Notebook on a 93-residue minibinder against the flagellar chaperone FliS

Target, FliS from Ectothiorhodospiraceae (possibly one domain of it): MTYANMKLNQYQQVNNQSAEYADPHRLIQMLMEGFITRTAEAKAAMERGDINAKNTAVKKACGILHGLLDSLDFDKGGELASNLASMYFYQEKTLLLGHSRNEPEKLDEVMRLMREVKAGWDGIRDQAASEPDQRQTPPPESVGSISVSG
Binder, the first parent: MKLTREEAESIVEIMLGDDPENEDLRNDLIELLMAGENLTEDEAVEVYKRLKEKYPNLKLDKTEEEVREIVSEARKRGLFFILFIRYFIKKPR

Predicted structure:
Amino acid sequence: MTYANMKLNQYQQVNNQSAEYADPHRLIQMLMEGFITRTAEAKAAMERGDINAKNTAVKKACGILHGLLDSLDFDKGGELASNLASMYFYQEKTLLLGHSRNEPEKLDEVMRLMREVKAGWDGIRDQAASEPDQRQTPPPESVGSISVSG
Amino acid sequence: MKLTREEAESIVEIMLGDDPENEDLRNDLIELLMAGENLTEDEAVEVYKRLKEKYPNLKLDKTEEEVREIVSEARKRGLFFILFIRYFIKKPR
């Protein structure tokens, strides 16, 4: 790596450090928005028969779900964090079944569920600004009674 | 829920891609997905041990008790396939 490339990488690291100070609540919002976007892209690719675009979008959507799962704070969130984890697992299962079976209605279902989760998340006061941990700590009044089959 | 082989193949392609070096692992995971929620805890432990022996480059560091706990929780939620994948394959390195 040349000296110029080292300086460029250091500049990029400073920008990443600035993102590390971003509001953790907003970072979770961006993940939820990204999941909805990637799943919509997968649905559109499915409907036009573009298998490579579908696979790419599904891989990205699954990666986002894993990020959301990894950010859960079970110590602070208790049963509500467990309920969110169950919803994320259900969404991943449902997304993969919809993908493998070419069933766009399953993609619609996971997008609807994530919009409901996001609506609850958007309504939370920004308590995360006082905590550097990016883990999700759902409020007692978070997203409601979505049943997970099972 | 029972998957066809073709459905399981498409799911494993999402998880591992189509790298030829992973063909044996891919085939083993297809069989695991097709067996899915029918595995008992003892069967899941045996599968885990076999994969640990067969694929030493995977970081399969769960104890037998940890595997039983994961399987028990997954069965309660009907999510065995997804939880097994998350704890088993997510971190090959």

FliS is the chaperone that holds flagellin subunits in the bacterial cell before export. The site studied here lay on its helices and ran from N55, V58 and K59 through H66, L69 and D70 to S86, F89, E92, K93, L96, L97, H99, S100 and R101. It was a mixed surface: greasy side chains (V58, L69, F89, L96, L97) lay among basic ones (K59, K93, R101), acidic ones (D70, E92) and small polar ones. Every structure was a computer model, and every binding effect was predicted from such models; nothing was measured.

In the first parent, helix 1 of the binder placed I11 and I14 near target L96, with E7 close to target R101. Helix 5 placed L79, L83 and R86 around target F89, and I82 against target E92 and K93. The N-terminal loop reached R101. Each mutant below was compared with the parent of the moment, meaning the best design so far.

The first mutant carried E7T and R86S. In the parent, E7 on helix 1 packed against target S100 and R101 and formed a salt bridge with R101. R86 on helix 5 lay against L69 and F89 and formed a salt bridge with D70. E7T with R86S vs. the parent, predicted binding: a large advantage to the parent, which was kept. The model gave no reliable placement for either new side chain, so no new contacts can be described. Threonine and serine are uncharged, so neither could replace the lost salt bridge, which may have contributed; the two mutations cannot be separated.

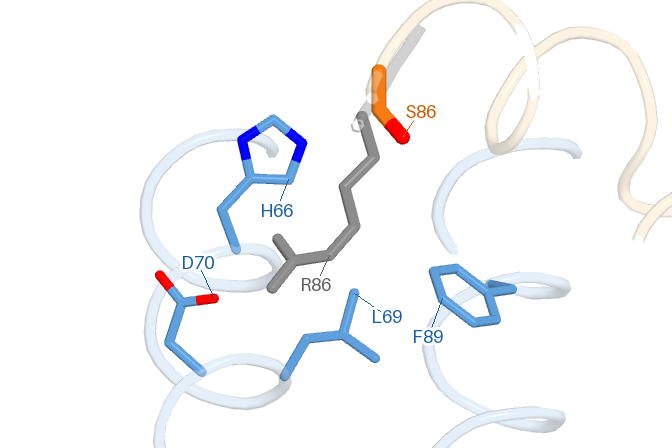
R86S laid onto the earlier design's pose, near target H66, L69, D70 and F89, with the old side chain gray, the new one orange and the target's residues blue. Throughout, dashed lines are the polar contacts of just the one model drawn; some don't hold up in repeat predictions, and the text doesn't count them.

The next mutant carried F81W and L83V, both on helix 5. F81 had made no steady contact with the target, while L83 packed against F89. Relative to the parent, the pair was predicted to make the interaction with the target stronger, and this mutant became the new parent. W81 now packed against target K93 and L97, and V83 kept its contact with F89. Elsewhere, S10 gained a hydrogen bond to H99, L79 reached S86, and R86 exchanged its salt bridge with D70 for a hydrogen bond to H66. The larger aromatic surface of tryptophan probably helped it reach the target, but the gain belongs to the pair.

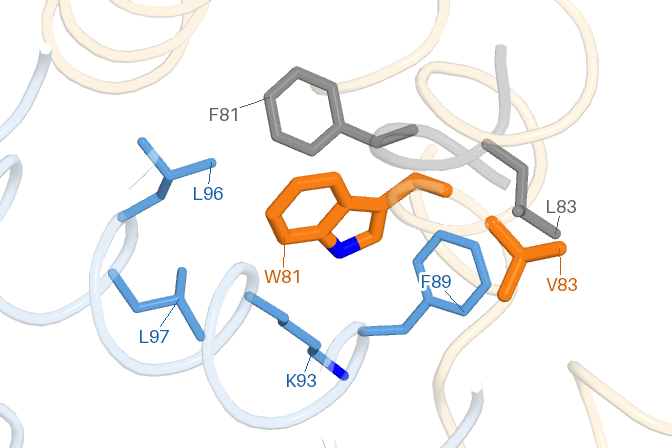
F81W and L83V near target F89, K93, L96 and L97.

I82L came next, again on helix 5. I82 packed against target F89, E92 and K93. The mutant was annotated, by prediction, as affinity-lowering, and the parent stayed. L82 touched the same three residues. Around it, M1 moved onto K93 and L97, and L79 gained K93 but lost S86. Leucine and isoleucine are equally greasy and differ mainly in where they branch, so a poorer fit is possible, though the contacts at position 82 don't show one.

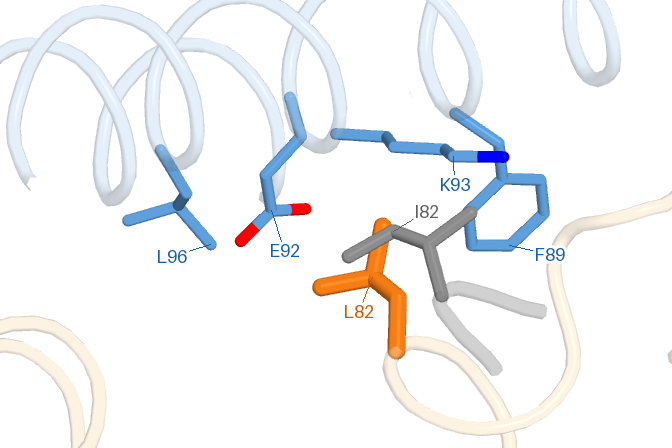
I82L near target F89, E92, K93 and L96.

The following mutant joined M1E, in the N-terminal loop, to I82V on helix 5. M1 had packed against target R101, and I82 against F89, E92 and K93. The binder carrying M1E and I82V was predicted to outperform the parent in binding the target, and it took over as parent. E1 made only slight contact with R101, and V82 held all three of the old neighbors. A negative charge near a positive arginine is reasonable chemistry, but no salt bridge appeared. The contacts therefore don't explain the gain, and neither mutation can claim it alone.

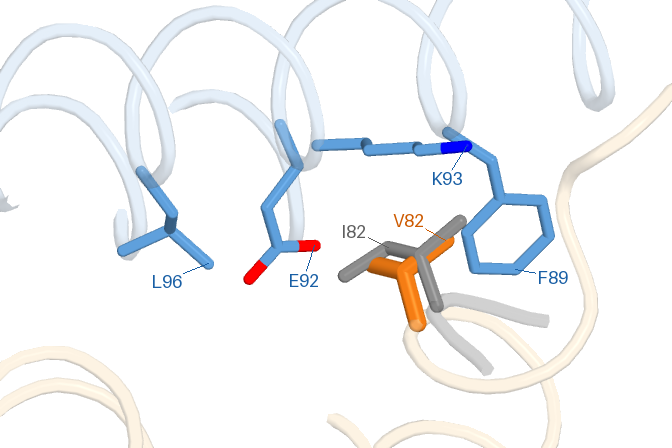
I82V near target F89, E92, K93 and L96.

I14Y tested the middle of helix 1. I14 packed against target N55, V58, K59, L96 and H99, the broadest set of contacts made by any one binder side chain. I14Y vs. the parent, predicted binding: a large advantage to the parent, which was kept. Y14 hydrogen-bonded to N55 and H99 and still packed against V58, K59, L96 and H99. Nearby, however, S10 lost its hydrogen bond to H99, I11 lost S100, and W81 lost L96. The likely reason is size: the bulkier tyrosine seems to have disturbed its neighbors, and its new hydrogen bonds did not make up for that.

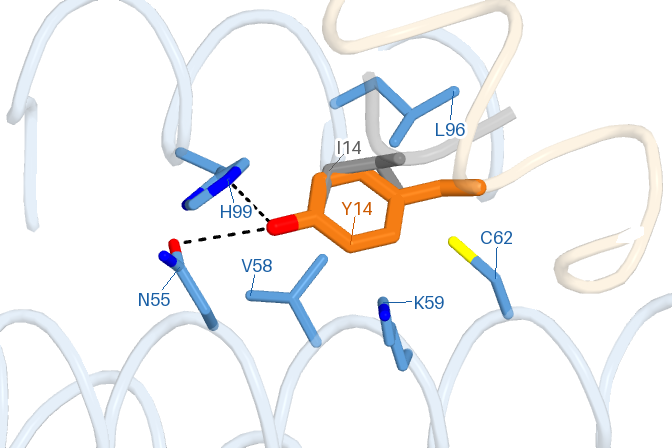
I14Y near target N55, V58, K59, C62, L96 and H99.

I11L was one turn earlier on the same helix. I11 packed against target L96 and S100. Relative to the parent, I11L was predicted to make the interaction with the target much weaker, so the parent stayed. L11 kept L96 but lost S100. M15 also came away from L96, and R86 swapped its salt bridge with E92 for one with D70. Because the two side chains are alike in size and greasiness, the different branching of leucine may have suited this spot less well.

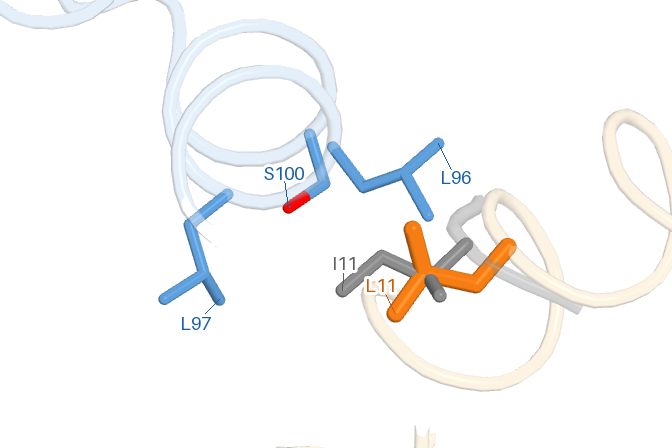
I11L near target L96, L97 and S100.

The next mutant combined R77I, on helix 4, with V82I on helix 5. R77 hydrogen-bonded to target N83 and S86 and packed against S86; V82 packed against F89, E92 and K93. The pair was annotated, by prediction, as strongly affinity-lowering, and the parent was kept. I77 made only faint contact with S86 and V148, while I82 touched the same three residues as V82. Isoleucine cannot form side-chain hydrogen bonds, so the loss at position 77 may have mattered, but the pair does not show how the damage was divided.

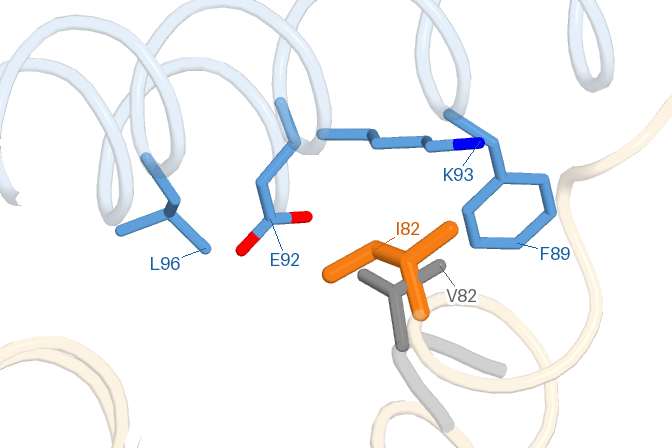
V82I near target F89, E92, K93 and L96.

L3P changed the N-terminal loop. L3 had only grazed target L97 and R101. The binder carrying L3P was predicted to match the parent in binding the target, and the parent was kept. P3 still brushed R101 but no longer L97, and the backbone of E1 gained a hydrogen bond to R101. With so little contact at the outset, the side chain probably had little to lose.

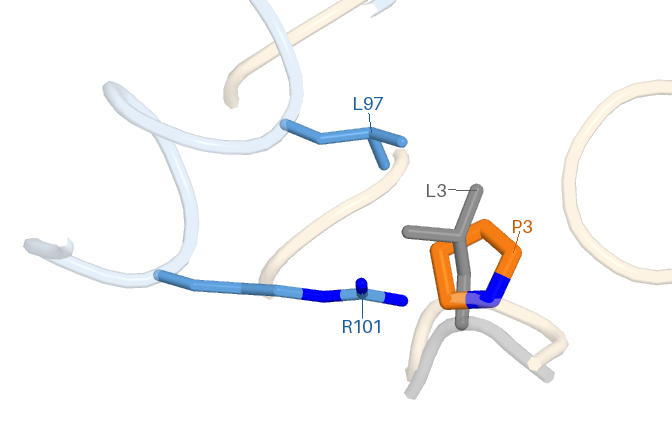
L3P near target L97 and R101.

E7R and R77N were tried together. E7 still packed against target S100 and R101 and held its salt bridge with R101, and R77 still hydrogen-bonded to N83 and S86. E7R with R77N vs. the parent, predicted binding: a large advantage to the parent, which remained. Neither new side chain could be placed with confidence. Arginine at position 7 would put a positive charge where a negative one had faced R101, so repulsion is a fair suspicion, but R77N changed at the same time and its share is unknown.

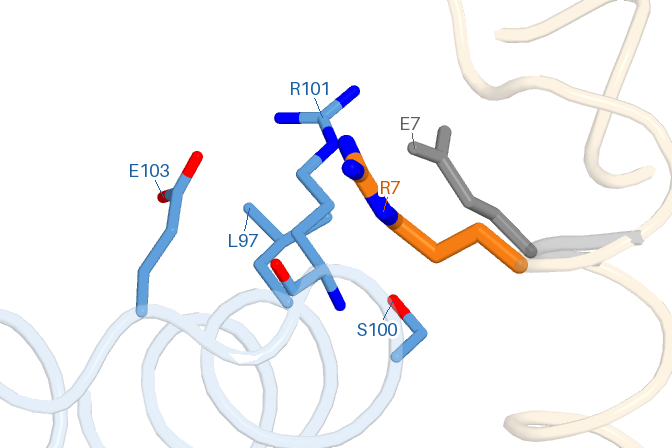
E7R laid onto the earlier design's pose, near target L97, S100, R101 and E103.

R86Y followed on helix 5. R86 by now hydrogen-bonded to target H66, packed against H66, F89 and E92, and formed a salt bridge with E92. Relative to the parent, R86Y was predicted to make the interaction with the target stronger, and it became the new parent. Y86 packed against H66, L69 and F89 and hydrogen-bonded to D70, and K90 also came to rest on H66. Tyrosine offers both an aromatic face and a polar hydroxyl, which plausibly suits a spot where greasy, aromatic and acidic residues meet.

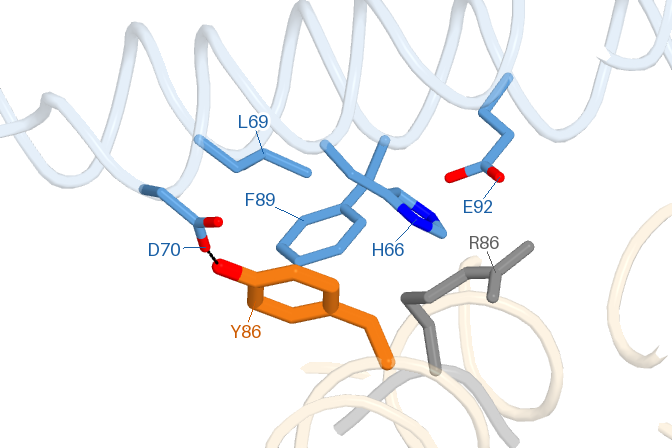
R86Y near target H66, L69, D70, F89 and E92.

I14S and Y86I were then combined. I14 packed against target N55, V58, K59, L96 and H99; Y86 packed against H66, L69 and F89 and hydrogen-bonded to D70. The pair was annotated, by prediction, as strongly affinity-lowering, so the parent stayed. The model settled on no dependable position for S14 or I86. Serine is too small and polar to replace the greasy surface of isoleucine, and isoleucine lacks the hydroxyl of tyrosine; either loss, or both, could lie behind the result.

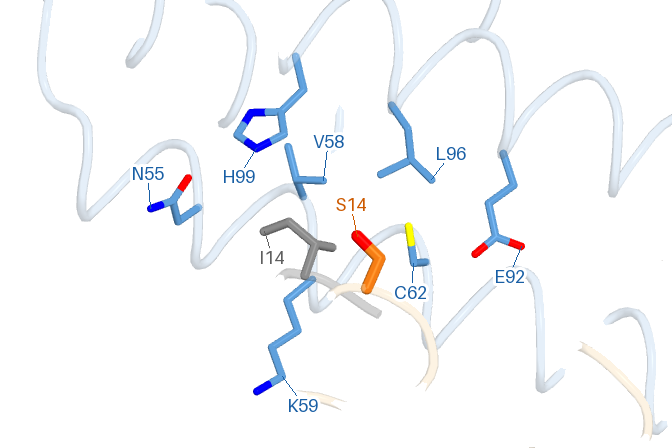
I14S near target N55, V58, K59, C62, E92, L96 and H99.

I11L was repeated in the new parent, where I11 again packed against target L96 and S100. The binder carrying I11L was predicted to underperform the parent by a wide margin in binding the target, and the parent was kept. L11 once more held L96 and lost S100, and this time V82 also lost E92. The same change failing in two parents strengthens the inference that the shape of isoleucine matters here.

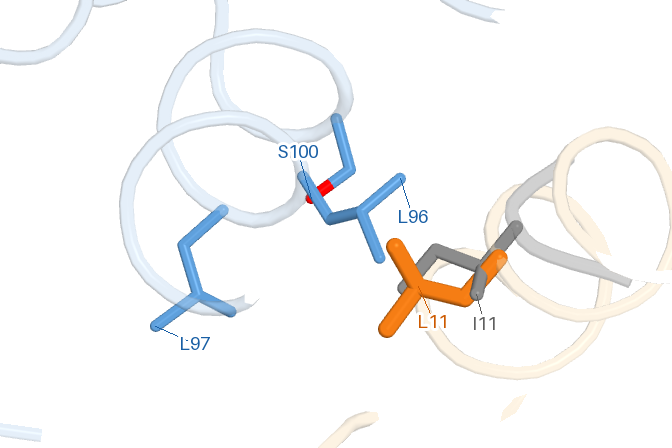
I11L near target L96, L97 and S100.

S10A, on helix 1, was paired with K91E in the C-terminal loop. S10 only brushed target H99 and S100, while K91 formed a salt bridge with D70. S10A with K91E vs. the parent, predicted binding: a tie, and the parent stayed. A10 packed against S100, and E91 found no steady partner. Glutamate cannot pair with the like-charged D70, so the salt bridge was lost, apparently at little net cost.

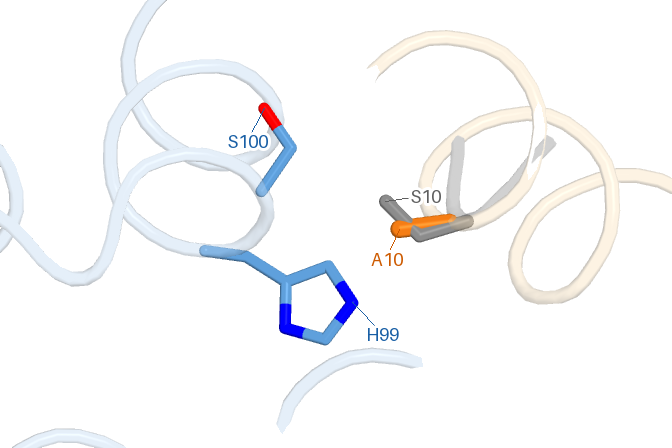
S10A near target H99 and S100.

R77M and V82P came together. R77 hydrogen-bonded to target S86 and packed against it; V82 packed against F89, E92 and K93. Relative to the parent, the pair was predicted to make the interaction with the target neither stronger nor weaker, and the parent was kept. M77 barely met S86, and P82 kept only K93, while Y86 gained a hydrogen bond to the backbone of D70. That gain may have offset some of the losses, but the contacts don't settle it.

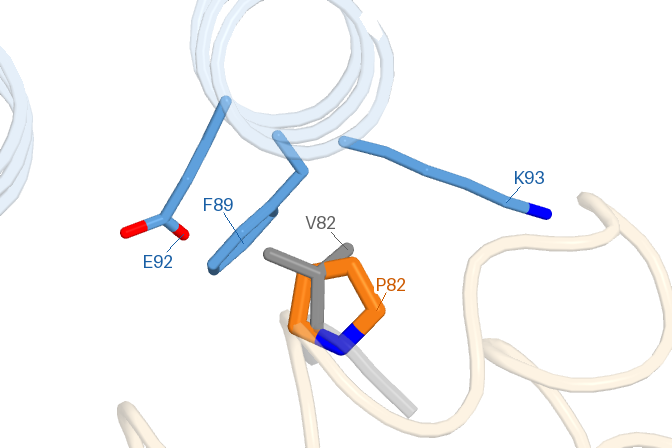
V82P near target F89, E92 and K93.

S10A was also tested by itself, from the same light contact with target H99 and S100. It was annotated, by prediction, as affinity-preserving, and the parent stayed. A10 again packed against S100. Losing a hydroxyl that had no firm partner probably cost little.

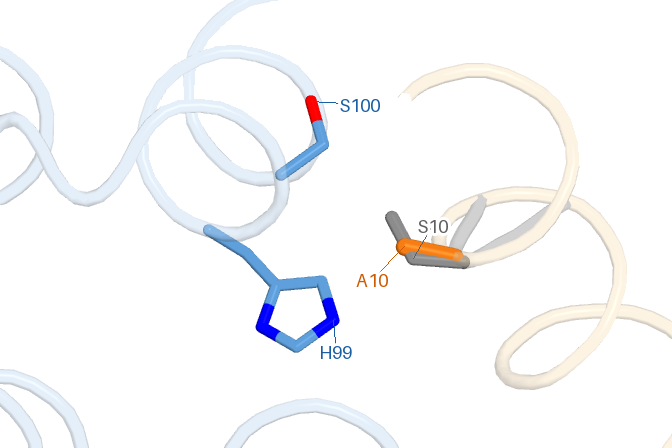
S10A near target H99 and S100.

K2Q, in the N-terminal loop, was joined to M15H on helix 1. The backbone of K2 hydrogen-bonded to target R101, and the M15 side chain packed against L96. The binder carrying K2Q and M15H was predicted to match the parent in binding the target, so the parent was kept. Q2 made only slight contact with R101, and H15 only brushed H66, E92 and L96. Contacts were thinned at both positions without a visible penalty, which the contacts alone don't explain.

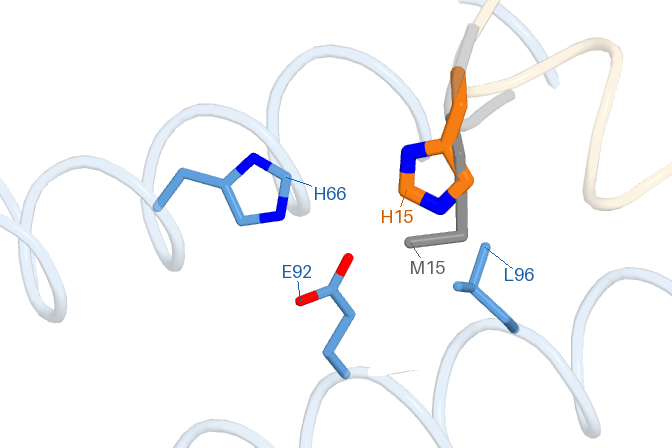
M15H near target H66, E92 and L96.

The best design overall was therefore the parent that arose with R86Y. It carried M1E, F81W, I82V, L83V and R86Y, and was predicted to bind far better than the first parent.

Final design: EKLTREEAESIVEIMLGDDPENEDLRNDLIELLMAGENLTEDEAVEVYKRLKEKYPNLKLDKTEEEVREIVSEARKRGLFWVVFIYYFIKKPR

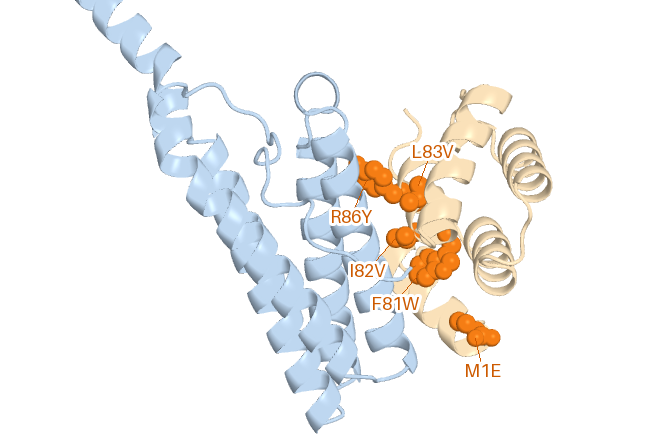
The whole final complex, with the target pale blue, the binder pale orange, and the side chains that differ from the start shown as orange spheres.

For this target, the predictions favor a greasy core on helix 1. Isoleucine at position 11, against L96 and S100, is the best-supported choice, since leucine fell far behind twice. Isoleucine at position 14 also looks important: tyrosine alone was much worse, and serine failed too, though alongside Y86I. On helix 5, they favor tyrosine at position 86, where it can pack around F89 and L69 and hydrogen-bond to D70. Tryptophan at position 81, against K93 and L96, and valine at 83, against F89, are favored as a pair. At position 82 a compact valine looks suitable, but its gain came with M1E, and proline tied when paired with R77M.

Keeping an acidic residue at position 7, facing R101, is prudent, although both replacements there were tested with other mutations. R77 is less certain: isoleucine and asparagine appeared in poor pairs, methionine in a tied one. Positions 3 and 10 tolerated change, and the tied pairs suggest some freedom at 2, 15 and 91. What the predictions advise against is crowding or hollowing out the helix 1 core, and assuming that an added hydrogen bond will pay for lost packing.